# Substitutions in a minibinder against an acyl-homoserine-lactone synthase

The binder covered a surface of helices and loops on an acyl-homoserine-lactone synthase from unclassified Cognatiyoonia, where exposed hydrophobic side chains lay beside a stretch rich in acidic residues. All structures and binding outcomes were computed from models of the complex, not measured.

Target sequence, possibly one domain of the protein: MIKFVHATNLFLHTDLAIQMFTDRADLFGRRLGWDVYVDPVGMERDEYDTQNPIYIIDQDEDGRHLSSMRLLPTTGRTMLNDHFPQLCGIHKFSNPNTWEVTRFCVAPGADQKSASRLLAAGARMMKEMSIKQFVATFGTSMKRIYRRAGVSPEVVGTGRTQHGEVNVGIWKYSSAGYQELLLRSQTDEVELEVDIANSDICRRRLAHDCTHIPSLLALTD

Starting binder, 67 residues: MITEEEKEKILKKVREEIEKIFPDSDDLVDRLDKASDITDEDEFIEAVGEVWTEFFKKIYENYKKSK

Computed backbone of the complex, before any changes:
């Protein structure tokens, strides 16, 4: 089951959030050796978790974290613009149609279908929110995940770190690309439609924007 | 719809997570206690969400100080 959660509503899913941040610490801190902060209770969170991201989270039937990723609008602060501007070339990612993907995390014991399902959910969010493209940095290990899922980025920059090659990629939304993701991930589109419809990003609206204006106009008619 | 029982469970969990990292500080806990009096569901969620966001900001601020 996939959840689409605003950071400000993440407290409604506290057990899942703890598992996600613990699995981020295991992957990025312990296994990959990234220079990240792991807090005294073993969770990895950074400054971009305070920028009101959206989390896409895959969980099993028991509610355990399988995989997750973090999405930030490029109209705000992003890791790419703050820390990797030299890899973007002439591109400036600062518009409402482009979102950054970071912290793509697969839990220990999750299979490759969870990673591909998460990518399909990303495409479904692009459709829901009229997002035209995602941007991300990625290394050589992520190329296998993208190839297996049937997605190919437009690479706009390449560099090197102490951890090897790093790329900046753009993934544009297309209906054909979304259908290929569903097929390769073996994702039931009806189940994904139910998941997003029940998620916080669809269920919760700013009450003053929607309920006051339509109700007042209905009364005056 | 969040029941009063579910609101109590949410507040308890959020308080427990805050106290694991900041056991002695507590403008955050005082704000949670005030949120328990909010009857409107959307106002309750907004108030607790603000506390949760400030909790994350305090974690990051402590990390910056420790560098």
């Amino acid at each position: 089951m996939i959840k689409f959660v605003h950071a400000t509503n993440l407290f409604l899913h506290t057990d899942l959030a703890i598992q996600m941040f613990t699995d981020r610490a295991d992957l990025f801190g312990r296994r990959l050796g990234w220079d990240v902060y792991v807090d005294p209770v073993g969770m990895e969170r950074d400054e971009y978790d305070t920028q009101n991201p959206i989390y896409i989270i895959d969980q099993d039937e028991d509610g355990r974290h399988l995989s997750s990723m973090r999405l930030l609008p490029t109209t705000g602060r992003t890791m790419l613009n703050d820390h990797f501007p030299q890899l973007c070339g002439i591109h400036k990612f600062s518009n409402p149609n482009t979102w950054e993907v970071t912290r793509f995390c697969v839990a220990p014991g999750a299979d490759q279908k969870s990673a591909s399902r998460l990518l399909a959910a990303g495409a479904r969010m692009m459709k829901e929110m009229s997002i035209k493209q995602f941007v991300a940095t990625f290394g050589t290990s992520m190329k296998r995940i993208y190839r297996r899922a049937g997605v190919s980025p437009e690479v706009v920059g390449t560099g090197r770190t102490q951890h090897g090659e790093v790329n900046v990629g753009i993934w544009k939304y297309s209906s054909a690309g979304y259908q290929e993701l569903l097929l390769r991930s073996q994702t039931d589109e009806v189940e994904l439609e139910v998941d997003i419809a029940n998620s916080d990003i669809c269920r919760r609206r700013l009450a003053h924007d929607c309920t006051h204006i339509p109700s007042l106009l209905a009364l005056t008619d | 719809m969040i029941t009063e029982e579910e609101k109590e469970k949410i507040l308890k969990k959020v308080r427990e997570e805050i106290e694991k990292i900041f056991p002695d500080s507590d403008d955050l806990v005082d704000r949670l206690d005030k949120a328990s009096d909010i009857t409107d569901e959307d106002e309750f969620i907004e108030a607790v969400g603000e506390v949760w966001t400030e909790f994350f900001k305090k974690i990051y601020e402590n990390y910056k100080k420790s560098k």

The binder's first and third helices formed the starting interface. Its Ile10, Val14, Ile45, Val48 and Trp52 surrounded target Phe11, while the later turns of the third helix reached target Tyr37, Glu47, Asp49 and Thr50. Each variant was made from the best binder up to that point, called the parent.

## Aspartate in place of Glu41, leucine in place of Val48

On the binder's third helix, Glu41 formed a salt bridge with target Arg204, and Val48 rested against target Phe11. With these two substitutions, predicted affinity fell. The variant could not be placed reliably on the target, so contacts offered no explanation.

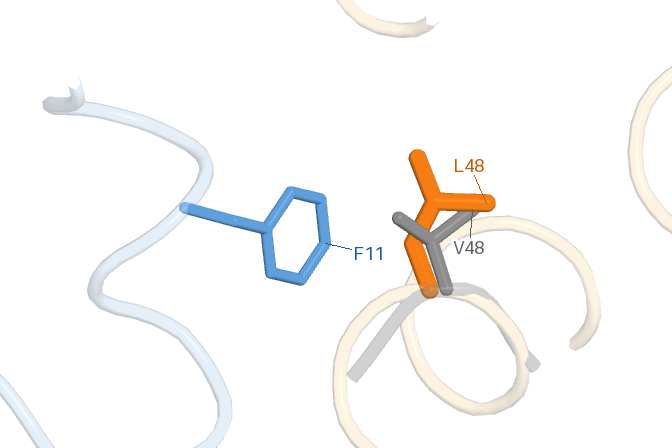
Leucine in place of Val48 near target Phe11, overlaid on the parent's pose, with the old side chain gray, the new one orange and the target blue. Here and below, any dashes link polar atoms that lie close in one sampled model; the text goes by what most predictions agree on, which may be fewer bonds.

## Aspartate in place of Glu41, glutamine in place of Lys57

This variant again shortened the partner of target Arg204, and removed the charge of binder Lys57, which touched target Thr50. Built from the unchanged parent, it was predicted to be the weaker binder. Its binding geometry was uncertain. Asp41 was common to both weakened variants but was never tested alone.

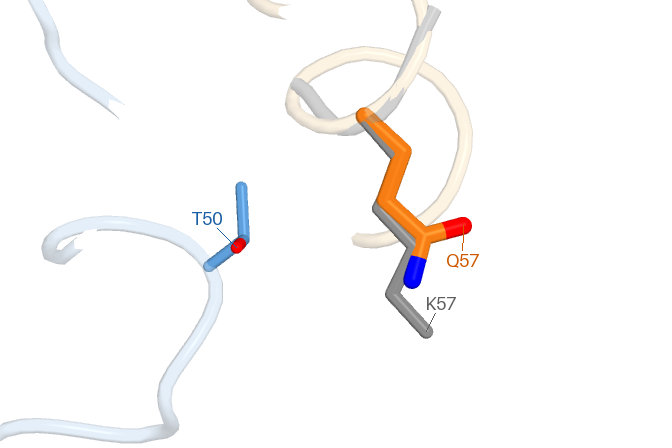
Glutamine in place of Lys57, with target Thr50.

## Tryptophan in place of Ile10 and Ile45, threonine in place of Tyr63

Both binder isoleucines lay against target Phe11, and binder Tyr63 met target Tyr37. If these substitutions were made, the models indicated, binding would probably be severely compromised. No dependable complex emerged. Two large indole rings may have crowded target Phe11, although losing the tyrosine ring could also have mattered.

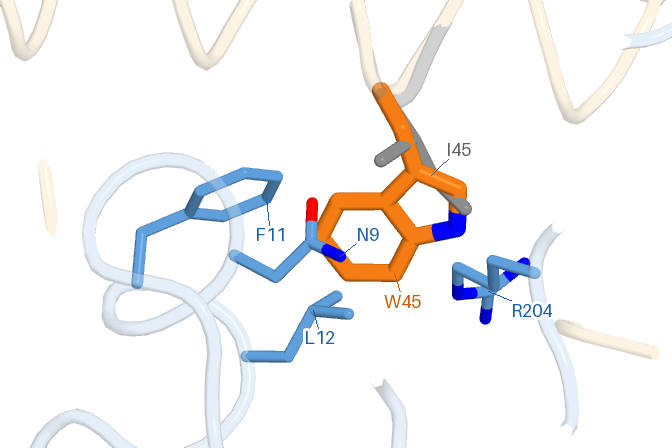
Tryptophan in place of Ile45, overlaid on the parent's pose, with target Asn9, Phe11, Leu12 and Arg204.

## Glutamine in place of Ile2, threonine in place of Phe56, tryptophan in place of Tyr60

Ile2, in the binder's opening loop, grazed target Leu12. On the third helix, Phe56 contacted target Phe21, Arg45 and Asp49, and Tyr60 lay against target Glu47 and hydrogen-bonded to it. The variant was predicted to be a better binder and became the parent.

Gln2 had no lasting contact, Thr56 sat against target Asp49 and Thr50, and Trp60 covered target Asp46 and Glu47 without the hydrogen bond. A small hydroxyl-bearing side chain and a broad ring may have suited this polar patch, but their contributions were not separated.

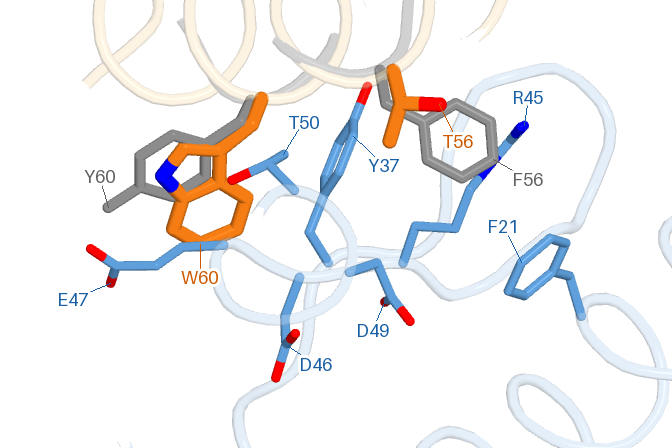
Threonine in place of Phe56 and tryptophan in place of Tyr60, with target residues including Phe21, Asp46, Glu47, Asp49 and Thr50.

## Glycine in place of Met1, glutamate in place of Lys9, valine in place of Ile21

Binder Met1 brushed target Leu12. On the first helix, Lys9 had no regular partner and Ile21 leaned on target Val41. The substitutions were annotated as affinity-reducing in the prediction. Val21 kept its contact, while Gly1 and Glu9 made no steady ones. The loss of nonpolar surface at positions 1 and 21 was a possible cause.

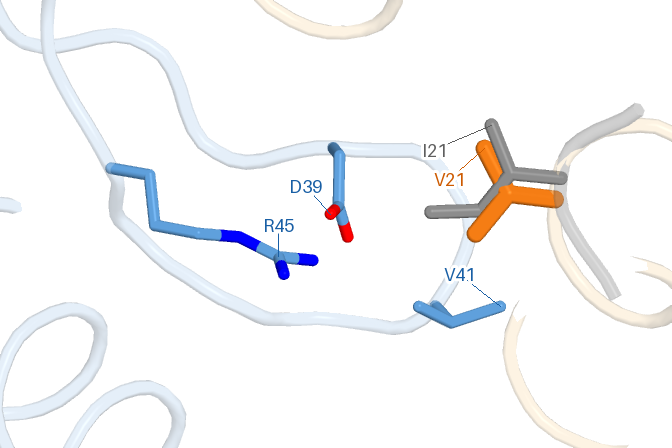
Valine in place of Ile21, with target Asp39, Val41 and Arg45.

## Lysine in place of Ile21 and Asp42, arginine in place of Tyr63

Binder Ile21 and Tyr63 contacted target Val41 and Tyr37, respectively, while Asp42 had no stable contact in this parent. With the three basic residues, predicted affinity fell sharply.

Arg63 still met target Tyr37, and Lys42 stayed unengaged. Lys21 lay against target Asp39 but also came close to target Arg45. Trading a hydrophobic contact for a nearby like charge plausibly contributed to the loss.

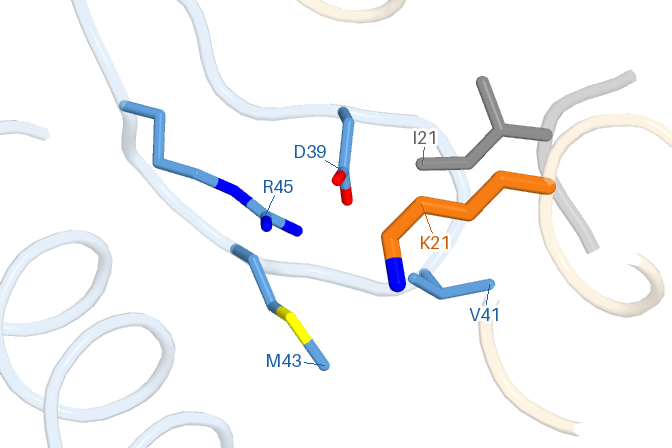
Lysine in place of Ile21, with target Asp39, Val41, Met43 and Arg45.

## Aspartate in place of Lys20, arginine in place of Thr53, tyrosine in place of Phe55

All three binder residues made glancing contacts: Lys20 with target Val41, Thr53 with target Thr8 and Asn52, and Phe55 with target Arg45. Compared with its parent, the variant was modelled as much the weaker binder. It had no reliable placement, and the parent's light contacts did not explain so large an effect.

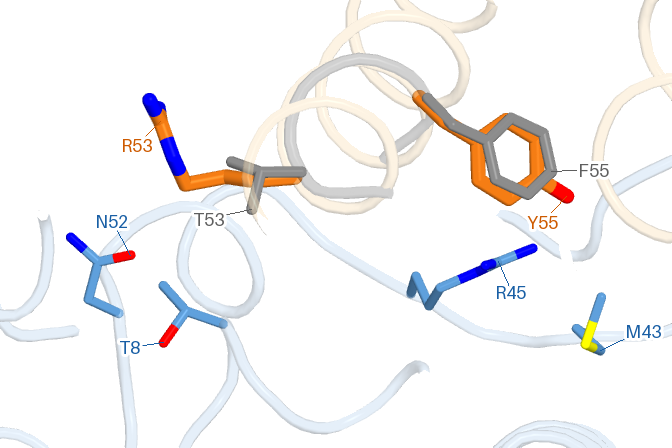
Arginine in place of Thr53 and tyrosine in place of Phe55, with target Thr8, Met43, Arg45 and Asn52.

## Leucine in place of Ile10, glutamate in place of Lys20, aspartate in place of Trp60

In the parent, Ile10 touched target Phe11, Lys20 skimmed target Val41, and Trp60 covered target Asp46 and Glu47. Were these substitutions made, binding would be expected to suffer greatly. The complex was poorly defined. Asp60 was a reasonable suspect, since it replaced a broad ring with a negative charge beside two acidic target residues.

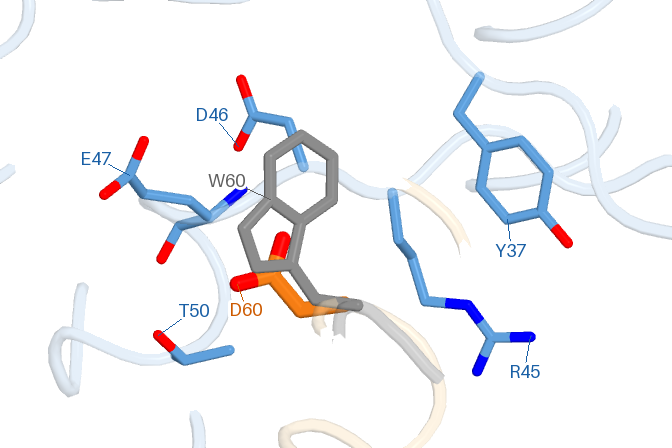
Aspartate in place of Trp60, overlaid on the parent's pose, with target Tyr37, Arg45, Asp46, Glu47 and Thr50.

## Tryptophan in place of Phe44, alanine in place of Ile59

On the binder's third helix, Phe44 had no persistent target contact, and Ile59 lightly touched target Tyr37 and Arg45. The prediction was a poorer binder than the parent.

Trp44 reached target Phe11 and binder Lys20 settled on target Val41, but Ala59 made no steady contact and binder Thr56 lost target Asp49. Looser packing around position 59 may have outweighed the gains.

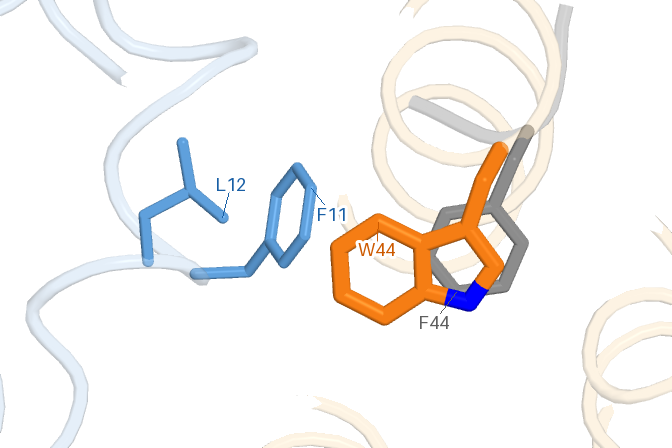
Tryptophan in place of Phe44, with target Phe11 and Leu12.

## Lysine in place of Glu8, glutamine in place of Lys58, leucine in place of Lys64

Glu8 lay on the binder's first helix and both lysines on its third, none in steady contact with the target. The computed annotation was strongly affinity-enhancing, and this variant became the parent.

The new residues made no stable target contacts either, so direct packing did not explain the gain. Altered charge distribution or helix stability may have been responsible.

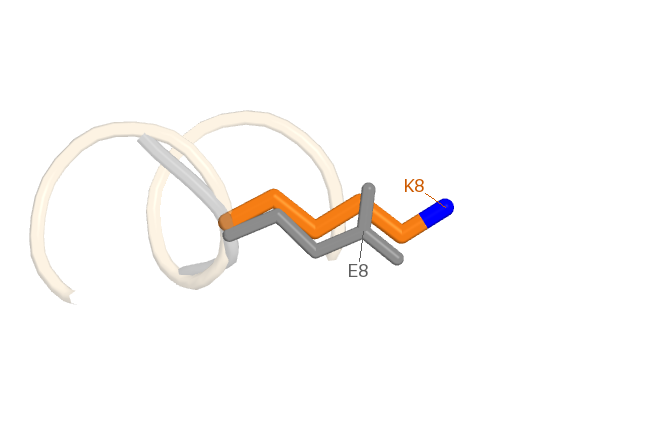
Lysine in place of Glu8, with the old binder overlaid on the new pose and no target residue near enough to draw.

## Leucine in place of Lys20, lysine in place of Thr56, valine in place of Ile59

In the new parent, Lys20 rested on target Val41, Thr56 met target Asp49 and Thr50, and Ile59 grazed target Tyr37 and Arg45. With these substitutions, predicted affinity dropped steeply. No trustworthy arrangement was found. Lysine may have been too long for position 56 despite the neighbouring acid, though the other changes could not be excluded.

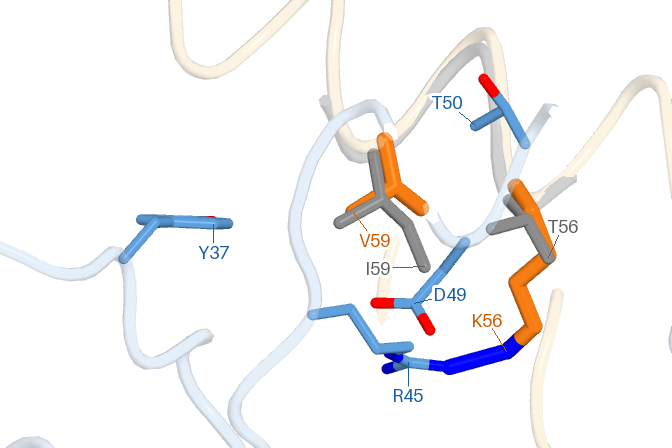
Lysine in place of Thr56 and valine in place of Ile59, with target Tyr37, Arg45, Asp49 and Thr50.

## Tyrosine in place of Lys13, glutamate in place of Thr56

Binder Lys13 lay against target Thr14 and formed a salt bridge with target Asp15, while binder Thr56 adjoined target Asp49 and Thr50. Built from the same parent, this variant was predicted to be far weaker. Its position on the target was unresolved. Tyrosine could not preserve the salt bridge, and glutamate may have been repelled by target Asp49.

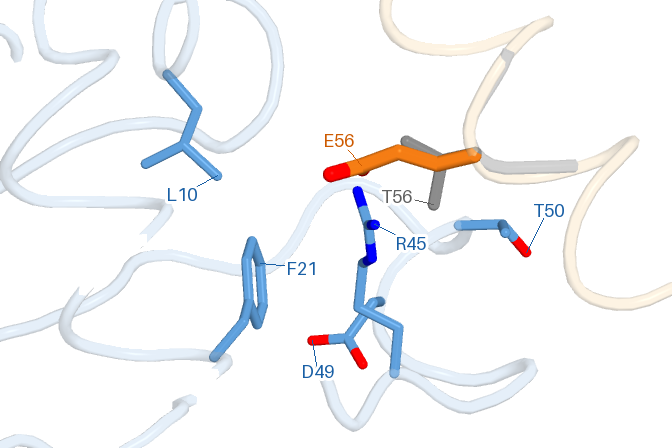
Glutamate in place of Thr56, with target Leu10, Phe21, Arg45, Asp49 and Thr50.

## Glutamate in place of Lys9, lysine in place of Gln58

Neither binder residue regularly touched the target, and the second substitution restored the starting lysine. If both were made, modelled binding would probably be about unchanged, and the parent was kept.

Both positions stayed unengaged, although binder Ile59 gained contact with target Tyr37. This suggested that Gln58 was not essential to the earlier gain, unless Glu9 compensated for its removal.

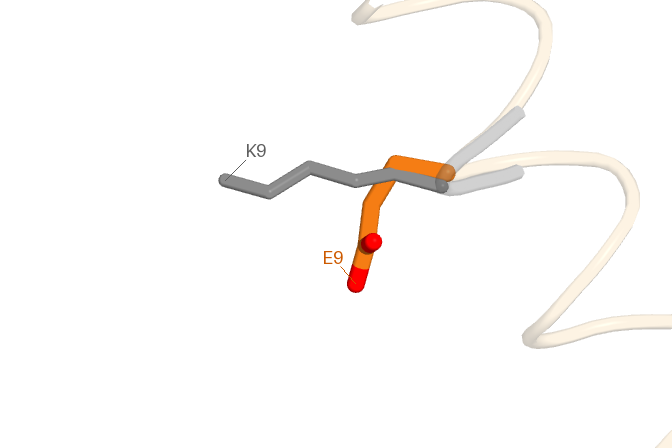
Glutamate in place of Lys9, with no target residue near enough to draw.

## Leucine in place of Glu17, tryptophan in place of Phe44

Glu17, on the binder's first helix, lay against target Ile18, while binder Phe44 still lacked a steady partner. This variant was predicted to bind better than the parent and replaced it.

Leu17 kept the contact with target Ile18, probably a better match for that nonpolar side chain than a carboxylate. Trp44 reached target Phe11 as binder Val14 lost it, and binder Ile10 and Ile59 gained target Leu12 and Tyr37, respectively. Because Trp44 had also appeared in a weaker variant, alongside Ala59, its own value remained uncertain.

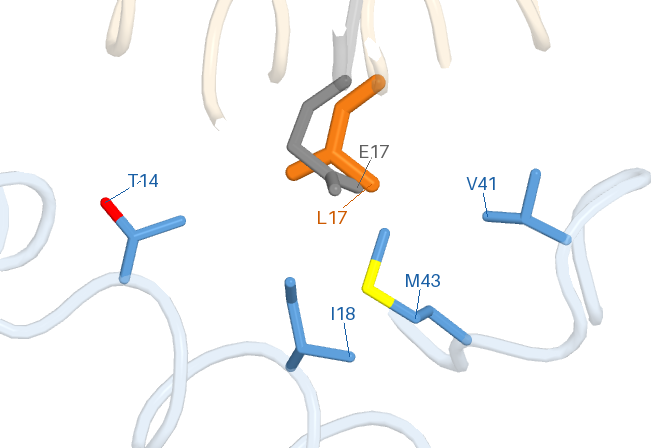
Leucine in place of Glu17, with target Thr14, Ile18, Val41 and Met43.

## Leucine in place of Gln2, valine in place of Ile18 and Ile21

Binder Gln2 and Ile18 had no lasting target contacts, whereas binder Ile21 spanned target Asp39, Pro40 and Val41. The prediction classed the substitutions as roughly affinity-neutral, and they were not retained.

Val21 kept target Pro40 and Val41, Leu2 brushed target Leu12, and binder Trp52 gained target Ala17. Small gains may have balanced the lost contact with target Asp39.

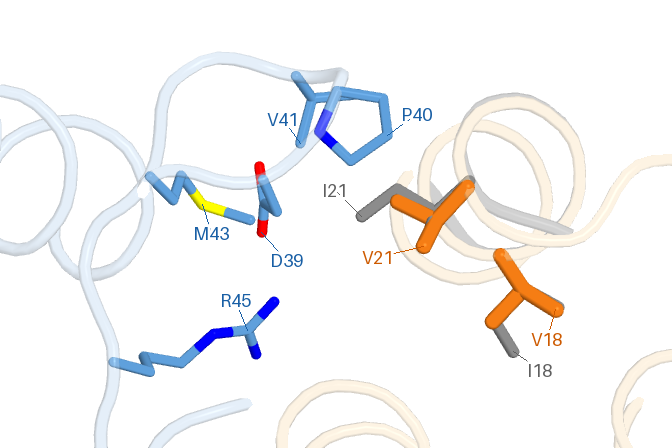
Valine in place of binder Ile21 and Ile18, with target Asp39, Pro40, Val41, Met43 and Arg45.

## Asparagine in place of Pro23, lysine in place of Asp37

Pro23 sat in a binder loop and Asp37 on the second helix, neither engaging the target. With these substitutions, predicted affinity stayed about where it was, and the parent stood. The new residues also lay outside the interface, which probably explained the tolerance.

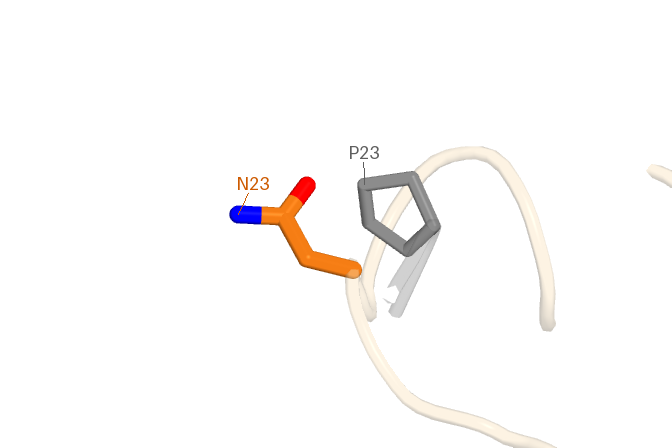
Asparagine in place of Pro23, with no target residue near enough to draw.

## Lysine in place of Glu4, leucine in place of Glu41

Neither binder glutamate, on the first and third helices respectively, held a target contact in this parent. The variant was predicted to be neither clearly stronger nor weaker and was set aside. Neither new residue engaged the target, although binder Lys13 gained packing against target Asp15. A negative charge at position 41 thus appeared dispensable in this background.

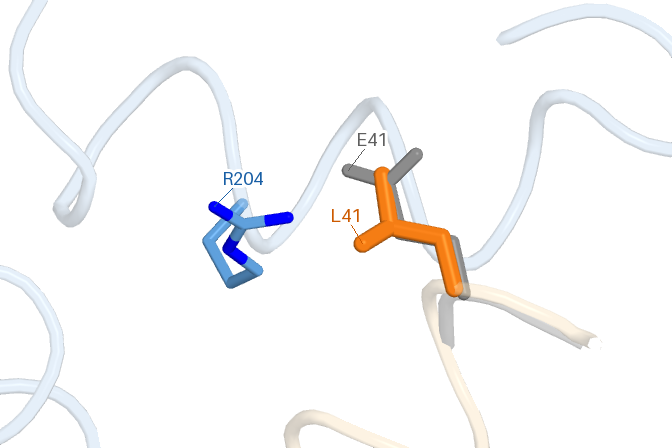
Leucine in place of Glu41, with target Arg204.

## The final design and what the predictions favored

The best design was the variant that introduced Leu17 with Trp44: MQTEEEKKKILKKVRELIEKIFPDSDDLVDRLDKASDITDEDEWIEAVGEVWTEFTKQIWENYLKSK

It carried Gln2, Lys8, Leu17, Trp44, Thr56, Gln58, Trp60 and Leu64. Its interface was modelled with confidence, and its predicted binding was far better than that of the starting design.

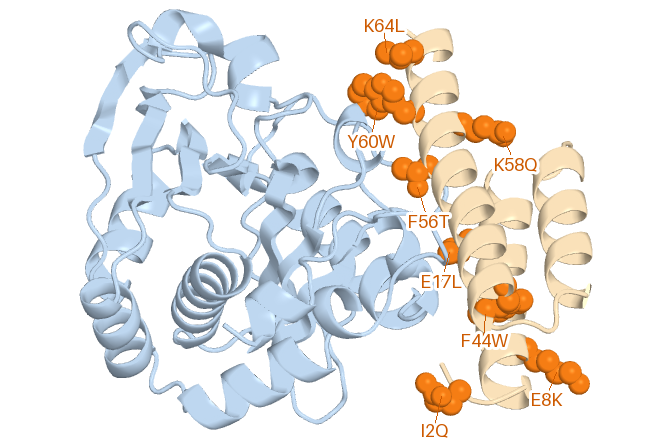
The final complex, with the target pale blue, the binder pale orange and the side chains that differ from the start as orange spheres.

The predictions favored a hydrophobic cluster around target Phe11, supplied by binder Ile10, Trp44, Ile45, Val48 and Trp52. Along the first helix, they favored lysine at position 13 near target Thr14 and Asp15, leucine at 17 against target Ile18, and lysine at 20 with a branched nonpolar residue at 21 against target Val41. Along the third, they favored small, neutral threonine at 56 and lysine at 57 by target Thr50, tryptophan at 60 over target Asp46 and Glu47, and Ile59 and Tyr63 against target Tyr37. Positions outside the interface also mattered, since the large predicted gain came with Lys8, Gln58 and Leu64.

The predictions disfavored variants with charged residues at binder positions 21, 56 or 60, acids at 20, tryptophan at both 10 and 45, tyrosine at 13 or alanine at 59. Because every variant combined substitutions, each of these single-position preferences remained an inference.